# An antibody Fv against an actinomycete monooxygenase

The target, an antibiotic biosynthesis monooxygenase from Actinomycetes: MAVIRMHRFRVARGDLETLLAQRKRLIDGIRIANPGLTETRLTRLEDGTYLDTWRWDRAEHMLAAIAAAQGIPLVDATEALMLDASALTGEIIDERA

The starting antibody Fv: VH: QVQLQESGPGLVKPSETLSLTCTVSGFTRTNYGVHWVRQAPGKGLEWLGVIFIEGLKYYNTPFTSRLTISVDTSKNQFSLKLSSVTAADTAVYYCARWTSSGFEHWGQGTLVTVSS VL: EIVLTQSPDFQSVTPKEKVTITCRASQSVSTRLHWYQQKPDQSPKLLIKHADELHSGIPSRFSGSGSGTDFTLTINSLEAEDAATYYCQQGYLMPFTFGQGTKLEIK

Here is the predicted structure of the unmutated complex.
């Protein structure tokens, strides 16, 4: 069953370009090392906060990748740019292109 | 430095609920997971499940109906409950912290015996 | 579920000999294969991470190799303190799984 993991956060003024560069490097590394990451999307919301949505083909792939990310400096450096971050995970029950 | 310590009663009666606590100390910068692993006497290691500090969790398939793992983030305490125990659940129970480098940190383990 | 099968289950070994332990995965785990040493009444101790990286403080006589489905732990010149049970473990896909263990004893 496919799942979505979402992070909502603020970005300090002037940090967006750095976040985007680090996010790209992070995603590239994750896809090389882990199966199942099928889509990512970073959205700026109307209130000026950001929503980062990652689609995984299976919860088991997502969970193993989260565990594998613990203690990696690039992960820590990227998360440091995501202020007041919260996370939400959900099962995809309907999806249309 | 990260340290983990299991605690709980060493003797549990059949059909009752086994209940353990893992207390984690040391500096923790981001979301992390605490895993539970057990080892029956003379047997190998068996992974039971994980909970991340944000509450996301996964149970190994044989235990999905009996196992509950939880976290109290204010105390950095992780709990394991296993219901309807039998003699087959007699084991040393470990909590362990996983990093990108594997299980680097383990508790000392606590023996739980299921006996009348 | 990914099954890890170790070989041999048990080996009695003379000091200074080279020891080879294998771990075969039922499907690819890439390089997400780790090795642990466990002595009686002790917690497991990480030896090798990511198939071939020596964990900090582990003697250089230990080494690991492999990727995908076939992995090897080598003890190049066995010492008496190496008598223990050895486990492989995959961190590629949940549920995480361990091999059944390989017990080494000294002759």
């Amino acid at each position: 069953m496919a799942v979505i993991r979402m992070h909502r956060f603020r970005v300090a003024r002037g940090d967006l370009e750095t976040l985007l560069a680090q996010r790209k490097r992070l995603i590239d590394g994750i896809r090389i090392a882990n199966p199942g990451l099928t889509e990512t999307r970073l959205t700026r919301l109307e209130d000026g906060t950001y929503l980062d949505t990652w689609r995984w083909d299976r919860a088991e792939h997502m969970l193993a990748a989260i565990a594998a990310a613990q203690g990696i400096p690039l992960v820590d450096a990227t998360e440091a740019l995501m202020l007041d971050a919260s996370a939400l995970t959900g099962e995809i029950i309907d999806e249309r292109a | 430095q990260v340290q983990l310590q299991e605690s709980g009663p060493g003797l549990v009666k059949p059909s009752e609920t086994l209940s353990l606590t893992c207390t984690v100390s040391g500096f923790t910068r981001t979301n992390y997971g605490v895993h539970w692993v057990r080892q029956a006497p003379g047997k190998g290691l068996e992974w039971l499940g994980v909970i991340f500090i944000e509450g996301l969790k996964y149970y190994n398939t044989p235990f999905t109906s009996r196992l509950t793992i939880s976290v109290d983030t204010s105390k950095n305490q992780f709990s394991l409950k296993l219901s309807s125990v039998t003699a087959a659940d007699t084991a040393v129970y470990y909590c362990a912290r996983w990093t990108s480098s594997g299980f680097e940190h383990w508790g000392q383990g606590t023996l739980v015996t299921v006996s009348s | 579920e990914i099954v890890l099968t170790q070989s041999p289950d048990f080996q009695s070994v003379t000091p200074k000999e080279k020891v080879t332990i294998t771990c075969r995965a039922s499907q690819s785990v890439s390089t997400r294969l780790h090795w642990y040493q466990q002595k009686p009444d002790q917690s497991p101790k990480l030896l090798i991470k990511h198939a071939d990286e020596l964990h900090s403080g582990i003697p250089s006589r230990f080494s690991g190799s492999g990727s995908g489905t076939d992995f090897t732990l080598t003890i190049n010149s066995l010492e008496a303190e190496d008598a223990a049970t050895y486990y492989c473990q995959q961190g590629y896909l949940m549920p995480f799984t361990f091999g059944q263990g390989t017990k080494l004893e000294i002759k």

The site is largely helical. At its center, target Leu63, Ile66 and Ala67 form a nonpolar patch. Around it lie Glu60, Asp76, the strand residue Arg5, and two loops, one bearing Asn34 and Pro35 and the other Gln70.

Binder residues are always marked heavy or light, unmarked residues belong to the target, and numbering is sequential along each chain. Every structure and binding effect described here is computed rather than measured. Each mutant is made from, and compared with, the best design so far, called the incumbent.

## The central helix and its surroundings

For the mutant carrying heavy F52V and heavy W98M, predicted association is weaker than for the starting design. Heavy Phe52 in CDR-H2 rests on Ile66 and Ala67, while heavy Trp98 in CDR-H3 covers Ala67 and hydrogen-bonds to its backbone. The mutant cannot be placed reliably on the target, but removing both aromatic groups may leave this patch poorly covered.

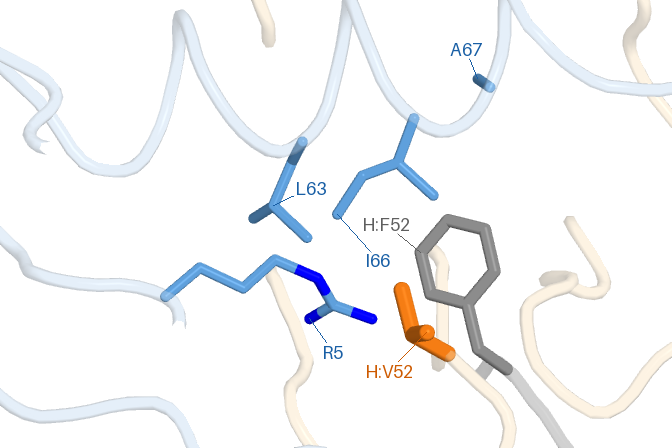
Heavy F52V, with the old side chain in gray, the new one in orange, and target Arg5, Leu63, Ile66 and Ala67 in blue. Here and below, any dashes link polar atoms that lie close in one sampled model; the text goes by what most predictions agree on, which may be fewer bonds.

The computed effect of light T31K with light H55V on binding is about neutral. These positions, in CDR-L1 and CDR-L2, make no lasting contact with the target before or after replacement, which plausibly explains their tolerance. The starting design remains the incumbent.

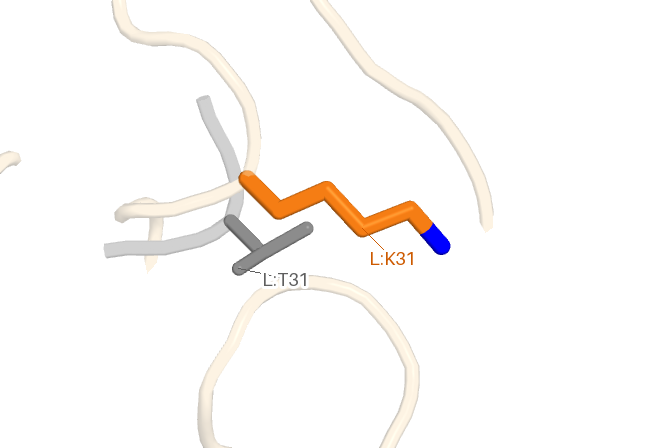
Light T31K, with no target residue near enough to be drawn.

With heavy F52Y and heavy Y58I, modelled engagement of the target is reduced. Heavy Tyr58 in CDR-H2 lies against Glu60 and Leu63 and hydrogen-bonds to Glu60, a bond that an isoleucine side chain cannot make. The other replacement adds a hydroxyl beside nonpolar surface. Either could be costly, and the mutant's geometry is too uncertain to tell.

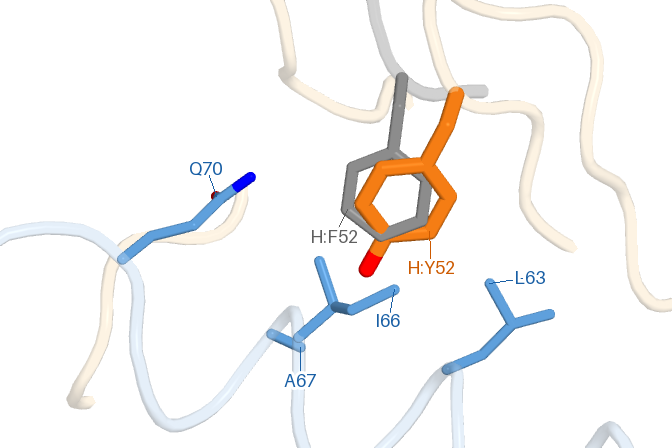
Heavy F52Y beside target Leu63, Ile66, Ala67 and Gln70.

Heavy F52Y with heavy E54G is predicted to disfavor complex formation. Heavy Glu54 in CDR-H2 forms a salt bridge with Arg5; glycine removes that charge and may loosen the loop. No dependable arrangement emerges, and the tyrosine's share of the loss again cannot be separated.

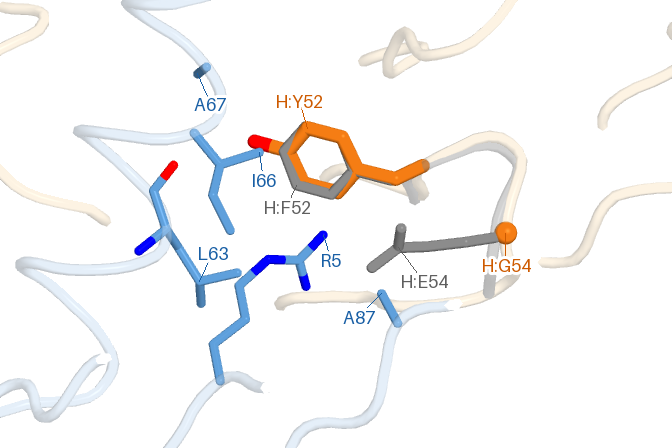
Heavy F52Y and E54G, laid onto the earlier design's pose, with target Arg5, Leu63, Ile66, Ala67 and Ala87.

For the mutant carrying light R32Y and light Y92L, predicted association is less favorable than the incumbent's. Light Arg32 in CDR-L1 hydrogen-bonds to Asn34 and the backbone of Ala33, and light Tyr92 in CDR-L3 leans on Pro35. The new contacts are unresolved, but the pair gives up both a flexible hydrogen-bond donor and a ring-on-proline contact, either of which may matter.

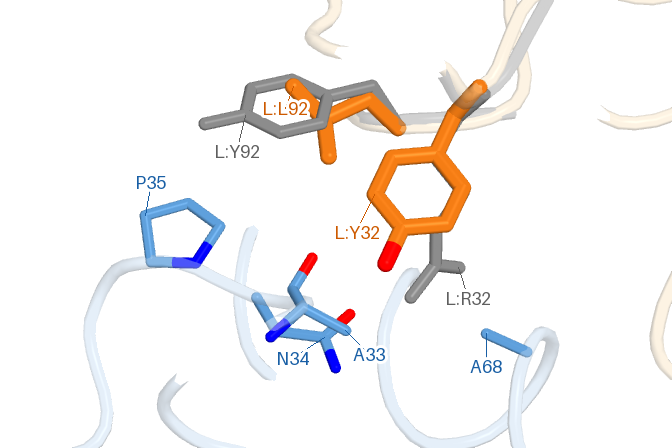
Light R32Y and Y92L, laid onto the earlier design's pose, with target Ala33, Asn34, Pro35 and Ala68.

The computed effect of heavy L56V with light Y92N is unfavorable. Heavy Leu56 in CDR-H2 meets Leu63, which the shorter valine may struggle to reach, and asparagine offers Pro35 little nonpolar surface. Both explanations rest on the old contacts, since the mutant has no trustworthy placement.

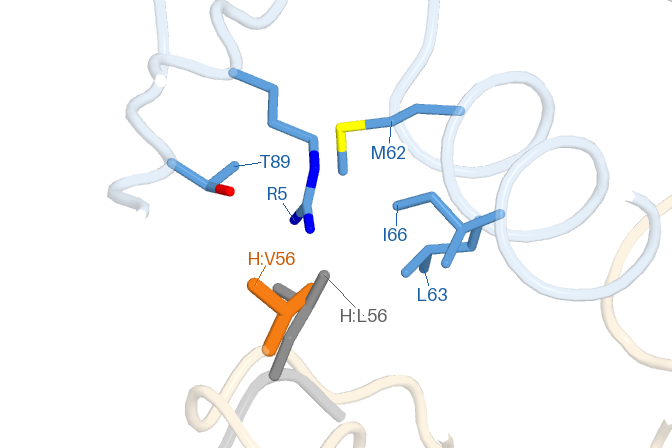
Heavy L56V among target Arg5, Met62, Leu63, Ile66 and Thr89.

## CDR-H3 and the surface from Leu63 to Gln70

With heavy F52W and heavy S100G, modelled engagement improves. Heavy Trp52 keeps Ile66 and Ala67 and extends to Leu63. In CDR-H3, heavy Ser100 has a backbone hydrogen bond with Gln70 and a contact with Ile72, whereas glycine only grazes Ala67, Ala68 and Gln70. Elsewhere, light Arg32 gains a hydrogen bond to the Ala64 backbone. Fuller coverage of the patch by the indole is a plausible cause, although neither replacement is tested alone. This mutant becomes the incumbent.

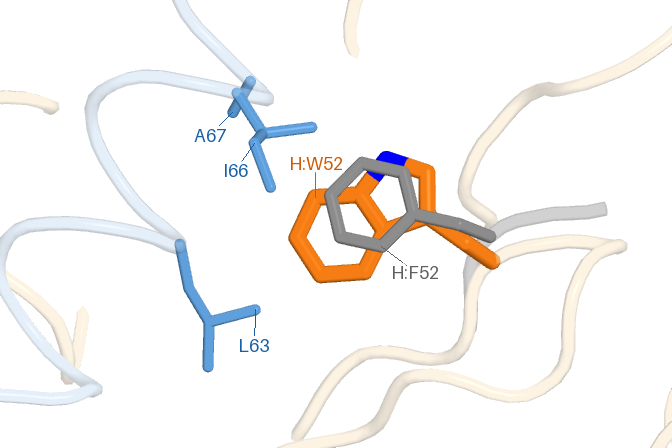
Heavy F52W beside target Leu63, Ile66 and Ala67.

Heavy R97L with heavy W98V is predicted to favor complex formation strongly, and both replacements are carried forward. Heavy position 97 only brushes Gln70, whether as arginine or leucine. Heavy Val98 gives up the tryptophan's contacts with Ala67 and instead hydrogen-bonds to Gln70 through its backbone. That exchange hardly explains so large a gain. The smaller side chains may let CDR-H3 settle better against the target loop.

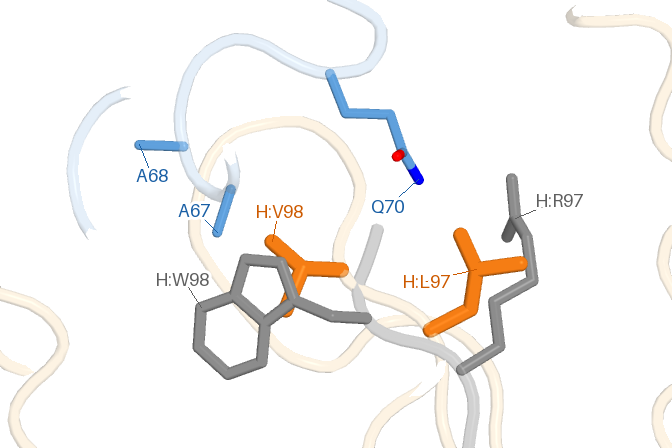
Heavy W98V and R97L near target Ala67, Ala68 and Gln70.

## The polar rim and the nonpolar center

For the mutant carrying heavy R29P and light R32Y, predicted association falls far below the incumbent's. Heavy Arg29 in CDR-H1 touches Gly71 and forms a salt bridge with Asp76; proline loses both and merely skims Gln70. Light Tyr32 lies against Ala33 and Ala68 without the arginine's hydrogen bonds to Ala33, Asn34 and Ala64. Losing polar anchors on both chains may account for the size of the drop.

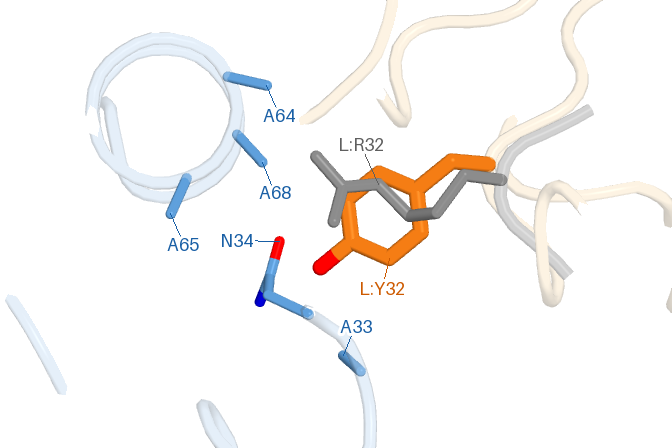
Light R32Y with target Ala33, Asn34, Ala64, Ala65 and Ala68.

The computed effect of heavy L56F with light F96Y is strongly unfavorable. In the incumbent, heavy Leu56 fits against Leu63 and Thr89, and light Phe96 in CDR-L3 covers Ala64 and Ala67. The modelled complex is unreliable, so crowding by the new ring and burial of a hydroxyl against alanines remain conjectures.

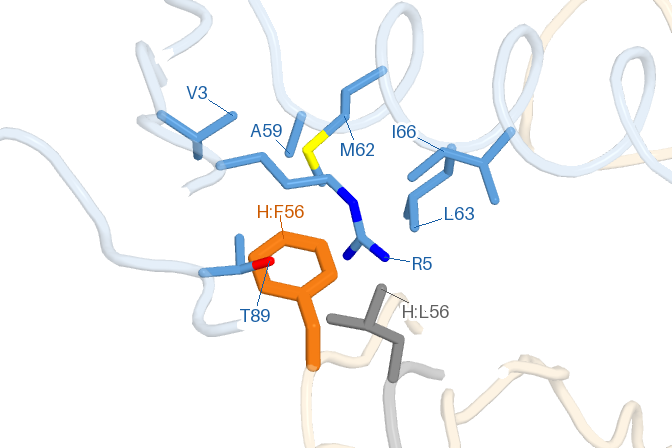
Heavy L56F amid target residues including Arg5, Leu63, Ile66 and Thr89.

With heavy W52R and light M94I, modelled engagement is greatly reduced. Heavy Arg52 keeps Ile66 but loses Leu63 and Ala67, and it brings a positive charge close to target Arg5. Light Ile94 in CDR-L3 preserves the methionine's contacts with Glu60, Leu63 and Ala64. Repulsion and lost coverage make the arginine the likelier cause, without clearing the isoleucine.

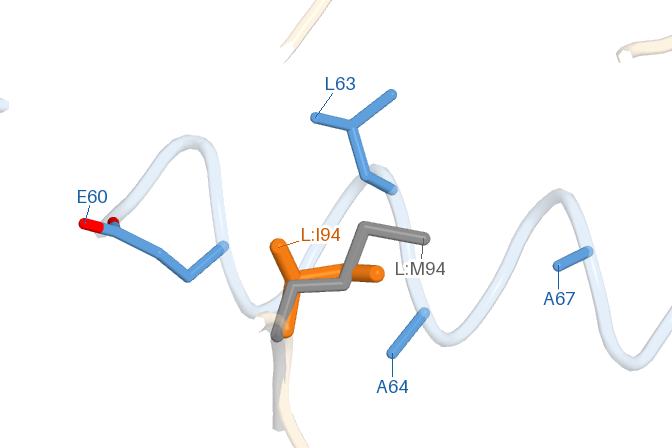
Light M94I beside target Glu60, Leu63, Ala64 and Ala67.

Heavy F27H with light R32Y is expected to disfavor complex formation. Heavy Phe27 in CDR-H1 rests on Gln70, a contact that histidine does not sustain. Here light Tyr32 does hydrogen-bond to Asn34 and the Ala33 backbone while touching Ala33 and Ala68, though the bond to Ala64 is gone. Tyrosine can thus imitate part of the arginine's role, and the loss may arise on either chain.

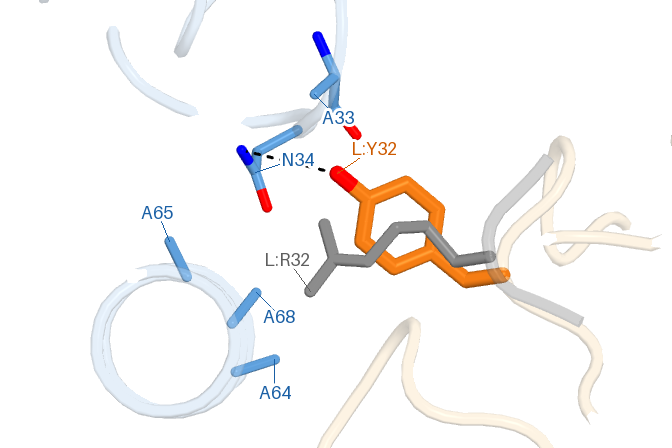
Light R32Y near target Ala33, Asn34, Ala64, Ala65 and Ala68.

## The CDR-H2 face

For the mutant carrying heavy F27S and heavy Y58N, predicted association is much weaker. Heavy Ser27 has no stable hold on Gln70. Heavy Asn58 still meets Leu63 but neither touches nor hydrogen-bonds to Glu60. The unchanged light Met94 also loses Glu60 and Ala64, suggesting that the disturbance spreads across both chains.

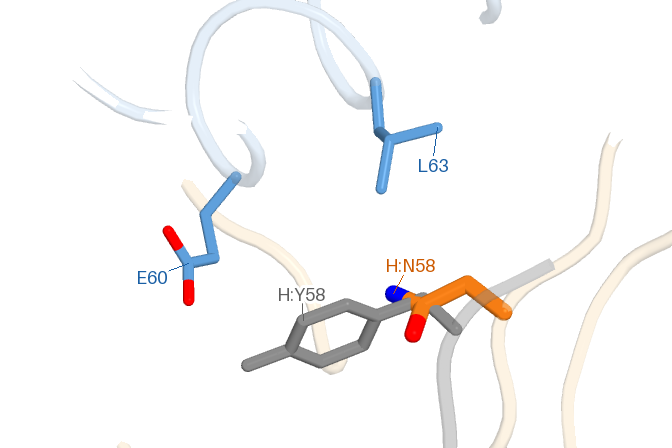
Heavy Y58N with target Glu60 and Leu63.

The computed effect of heavy W52Y with light R32Y is severely unfavorable. The pair removes the indole spanning Leu63, Ile66 and Ala67, together with the arginine linking Ala33, Asn34 and Ala64, and no credible binding geometry results. Tyrosine at either position has accompanied only losses, though always alongside another replacement.

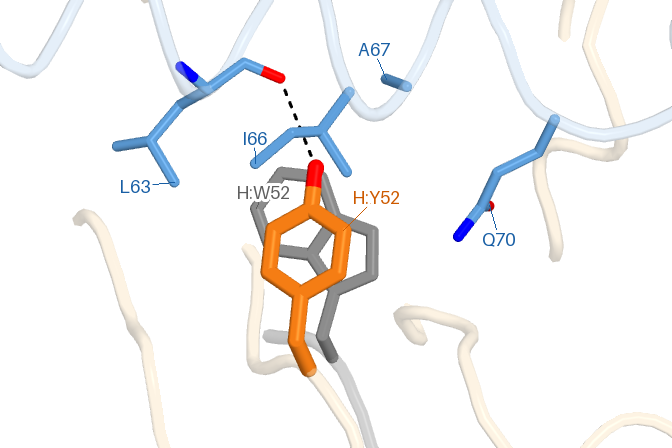
Heavy W52Y beside target Leu63, Ile66, Ala67 and Gln70.

With heavy L56W and light G91V, modelled engagement drops sharply. Tryptophan is much larger than the leucine seated against Leu63 and Thr89, and valine adds a branched side chain where light Gly91 in CDR-L3 just reaches Ala64. Overfilling is a reasonable inference, although the mutant's position on the target is undetermined.

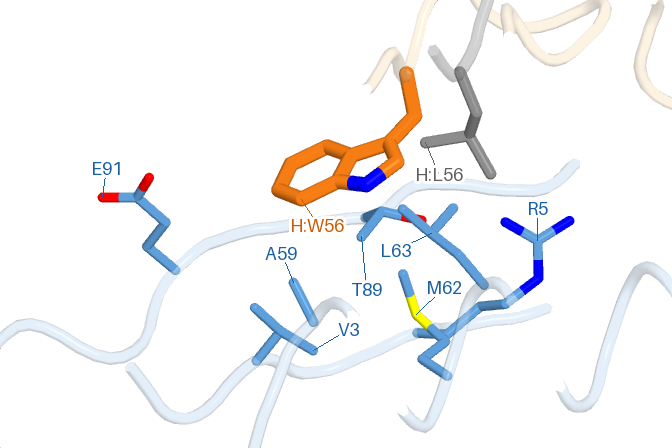
Heavy L56W amid target residues including Arg5, Met62, Leu63 and Thr89.

Heavy E54Q with heavy K57H is predicted to hinder complex formation. Glutamine resembles glutamate in shape but lacks its charge, and the salt bridge with Arg5 dwindles to a glancing contact. Heavy position 57 stays marginal to Leu63, while neighboring heavy Leu56 loses Thr89. Taken with the earlier heavy E54G mutant, this suggests that the negative charge matters.

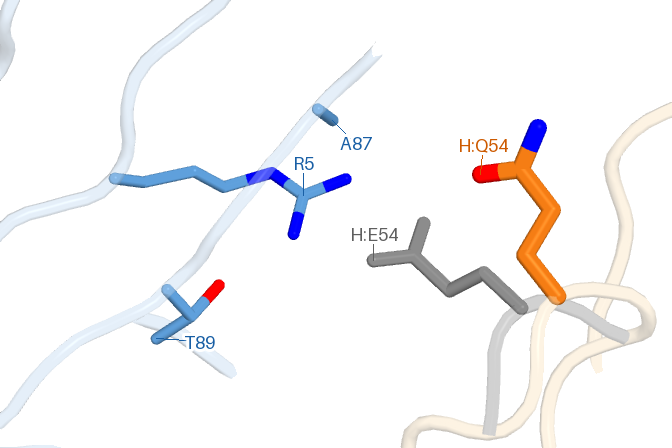
Heavy E54Q near target Arg5, Ala87 and Thr89.

## The CDR-H1 and CDR-L3 flanks

For the mutant carrying heavy R29K and light L93F, predicted association is stronger than the incumbent's, and both replacements are kept. Heavy Lys29 gives up Gly71 but forms salt bridges with Glu79 as well as Asp76. Light Phe93 in CDR-L3 retains the leucine's contacts with Glu60 and His61 and adds Arg58. Wider charge pairing, the broader ring, or both may supply the gain.

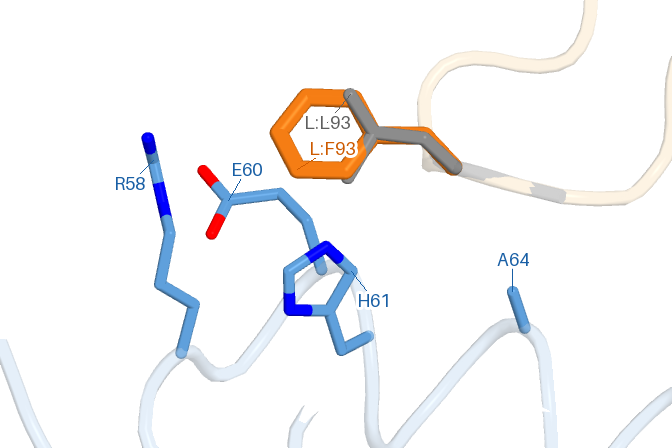
Light L93F with target Arg58, Glu60, His61 and Ala64.

The computed effect of heavy F27L with light Y92F is unfavorable, so the incumbent stands. Leucine, like histidine and serine before it, fails to keep the contact with Gln70. Light Phe92 still rests on Pro35, but light Met94 loses Ala64. Nonpolar character alone seems insufficient at heavy position 27, although a role for the missing tyrosine hydroxyl cannot be excluded.

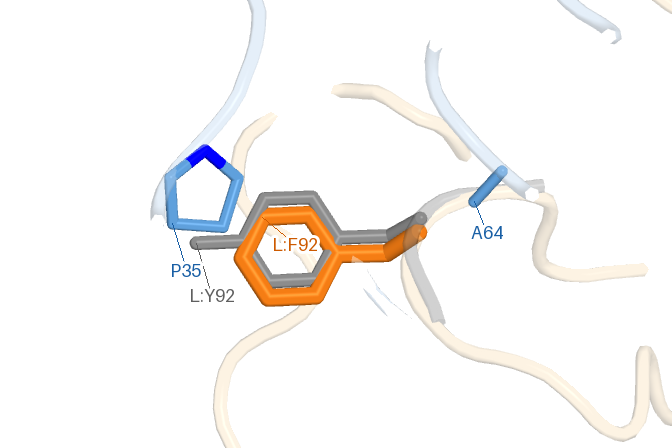
Light Y92F beside target Pro35 and Ala64.

## The assembled interface

The best design carries heavy R29K, F52W, R97L, W98V and S100G with light L93F. It is predicted to bind far better than the starting Fv, and its interface is modelled with confidence.

Its sequence: VH: QVQLQESGPGLVKPSETLSLTCTVSGFTKTNYGVHWVRQAPGKGLEWLGVIWIEGLKYYNTPFTSRLTISVDTSKNQFSLKLSSVTAADTAVYYCALVTGSGFEHWGQGTLVTVSS VL: EIVLTQSPDFQSVTPKEKVTITCRASQSVSTRLHWYQQKPDQSPKLLIKHADELHSGIPSRFSGSGSGTDFTLTINSLEAEDAATYYCQQGYFMPFTFGQGTKLEIK

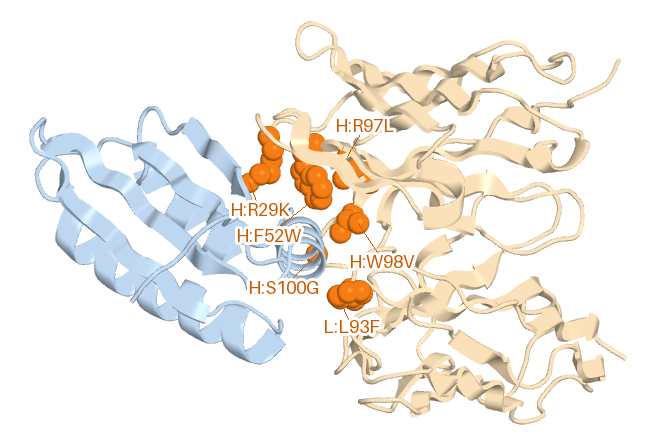
The whole final complex, with the target in pale blue, the binder in pale orange, and side chains that differ from the start as orange spheres.

Because all replacements come in pairs, preferences at single positions are inferences. At the center, the predictions favor close nonpolar coverage: tryptophan at heavy 52 across Leu63, Ile66 and Ala67, a medium-sized leucine at heavy 56, and light Met94 and light Phe96 around Ala64. Aromatic rings suit the margins, with heavy Phe27 on Gln70, light Tyr92 on Pro35, light Phe93 on Arg58, Glu60 and His61, and heavy Tyr58 offering Glu60 a hydrogen bond.

At the rim, they favor complementary polar groups: an acid at heavy 54 for Arg5, a base such as lysine at heavy 29 for Asp76 and Glu79, and arginine at light 32 for Asn34. In the final model, Gln70 hydrogen-bonds to the backbones of heavy Gly33, heavy Val98 and heavy Gly100, an arrangement that compact CDR-H3 side chains appear to suit.

The predictions argue against a positive charge near Arg5, extra bulk at heavy 56 or light 91, tyrosine at heavy 52, light 32 or light 96, and removal of the salt bridges or the flanking aromatic rings.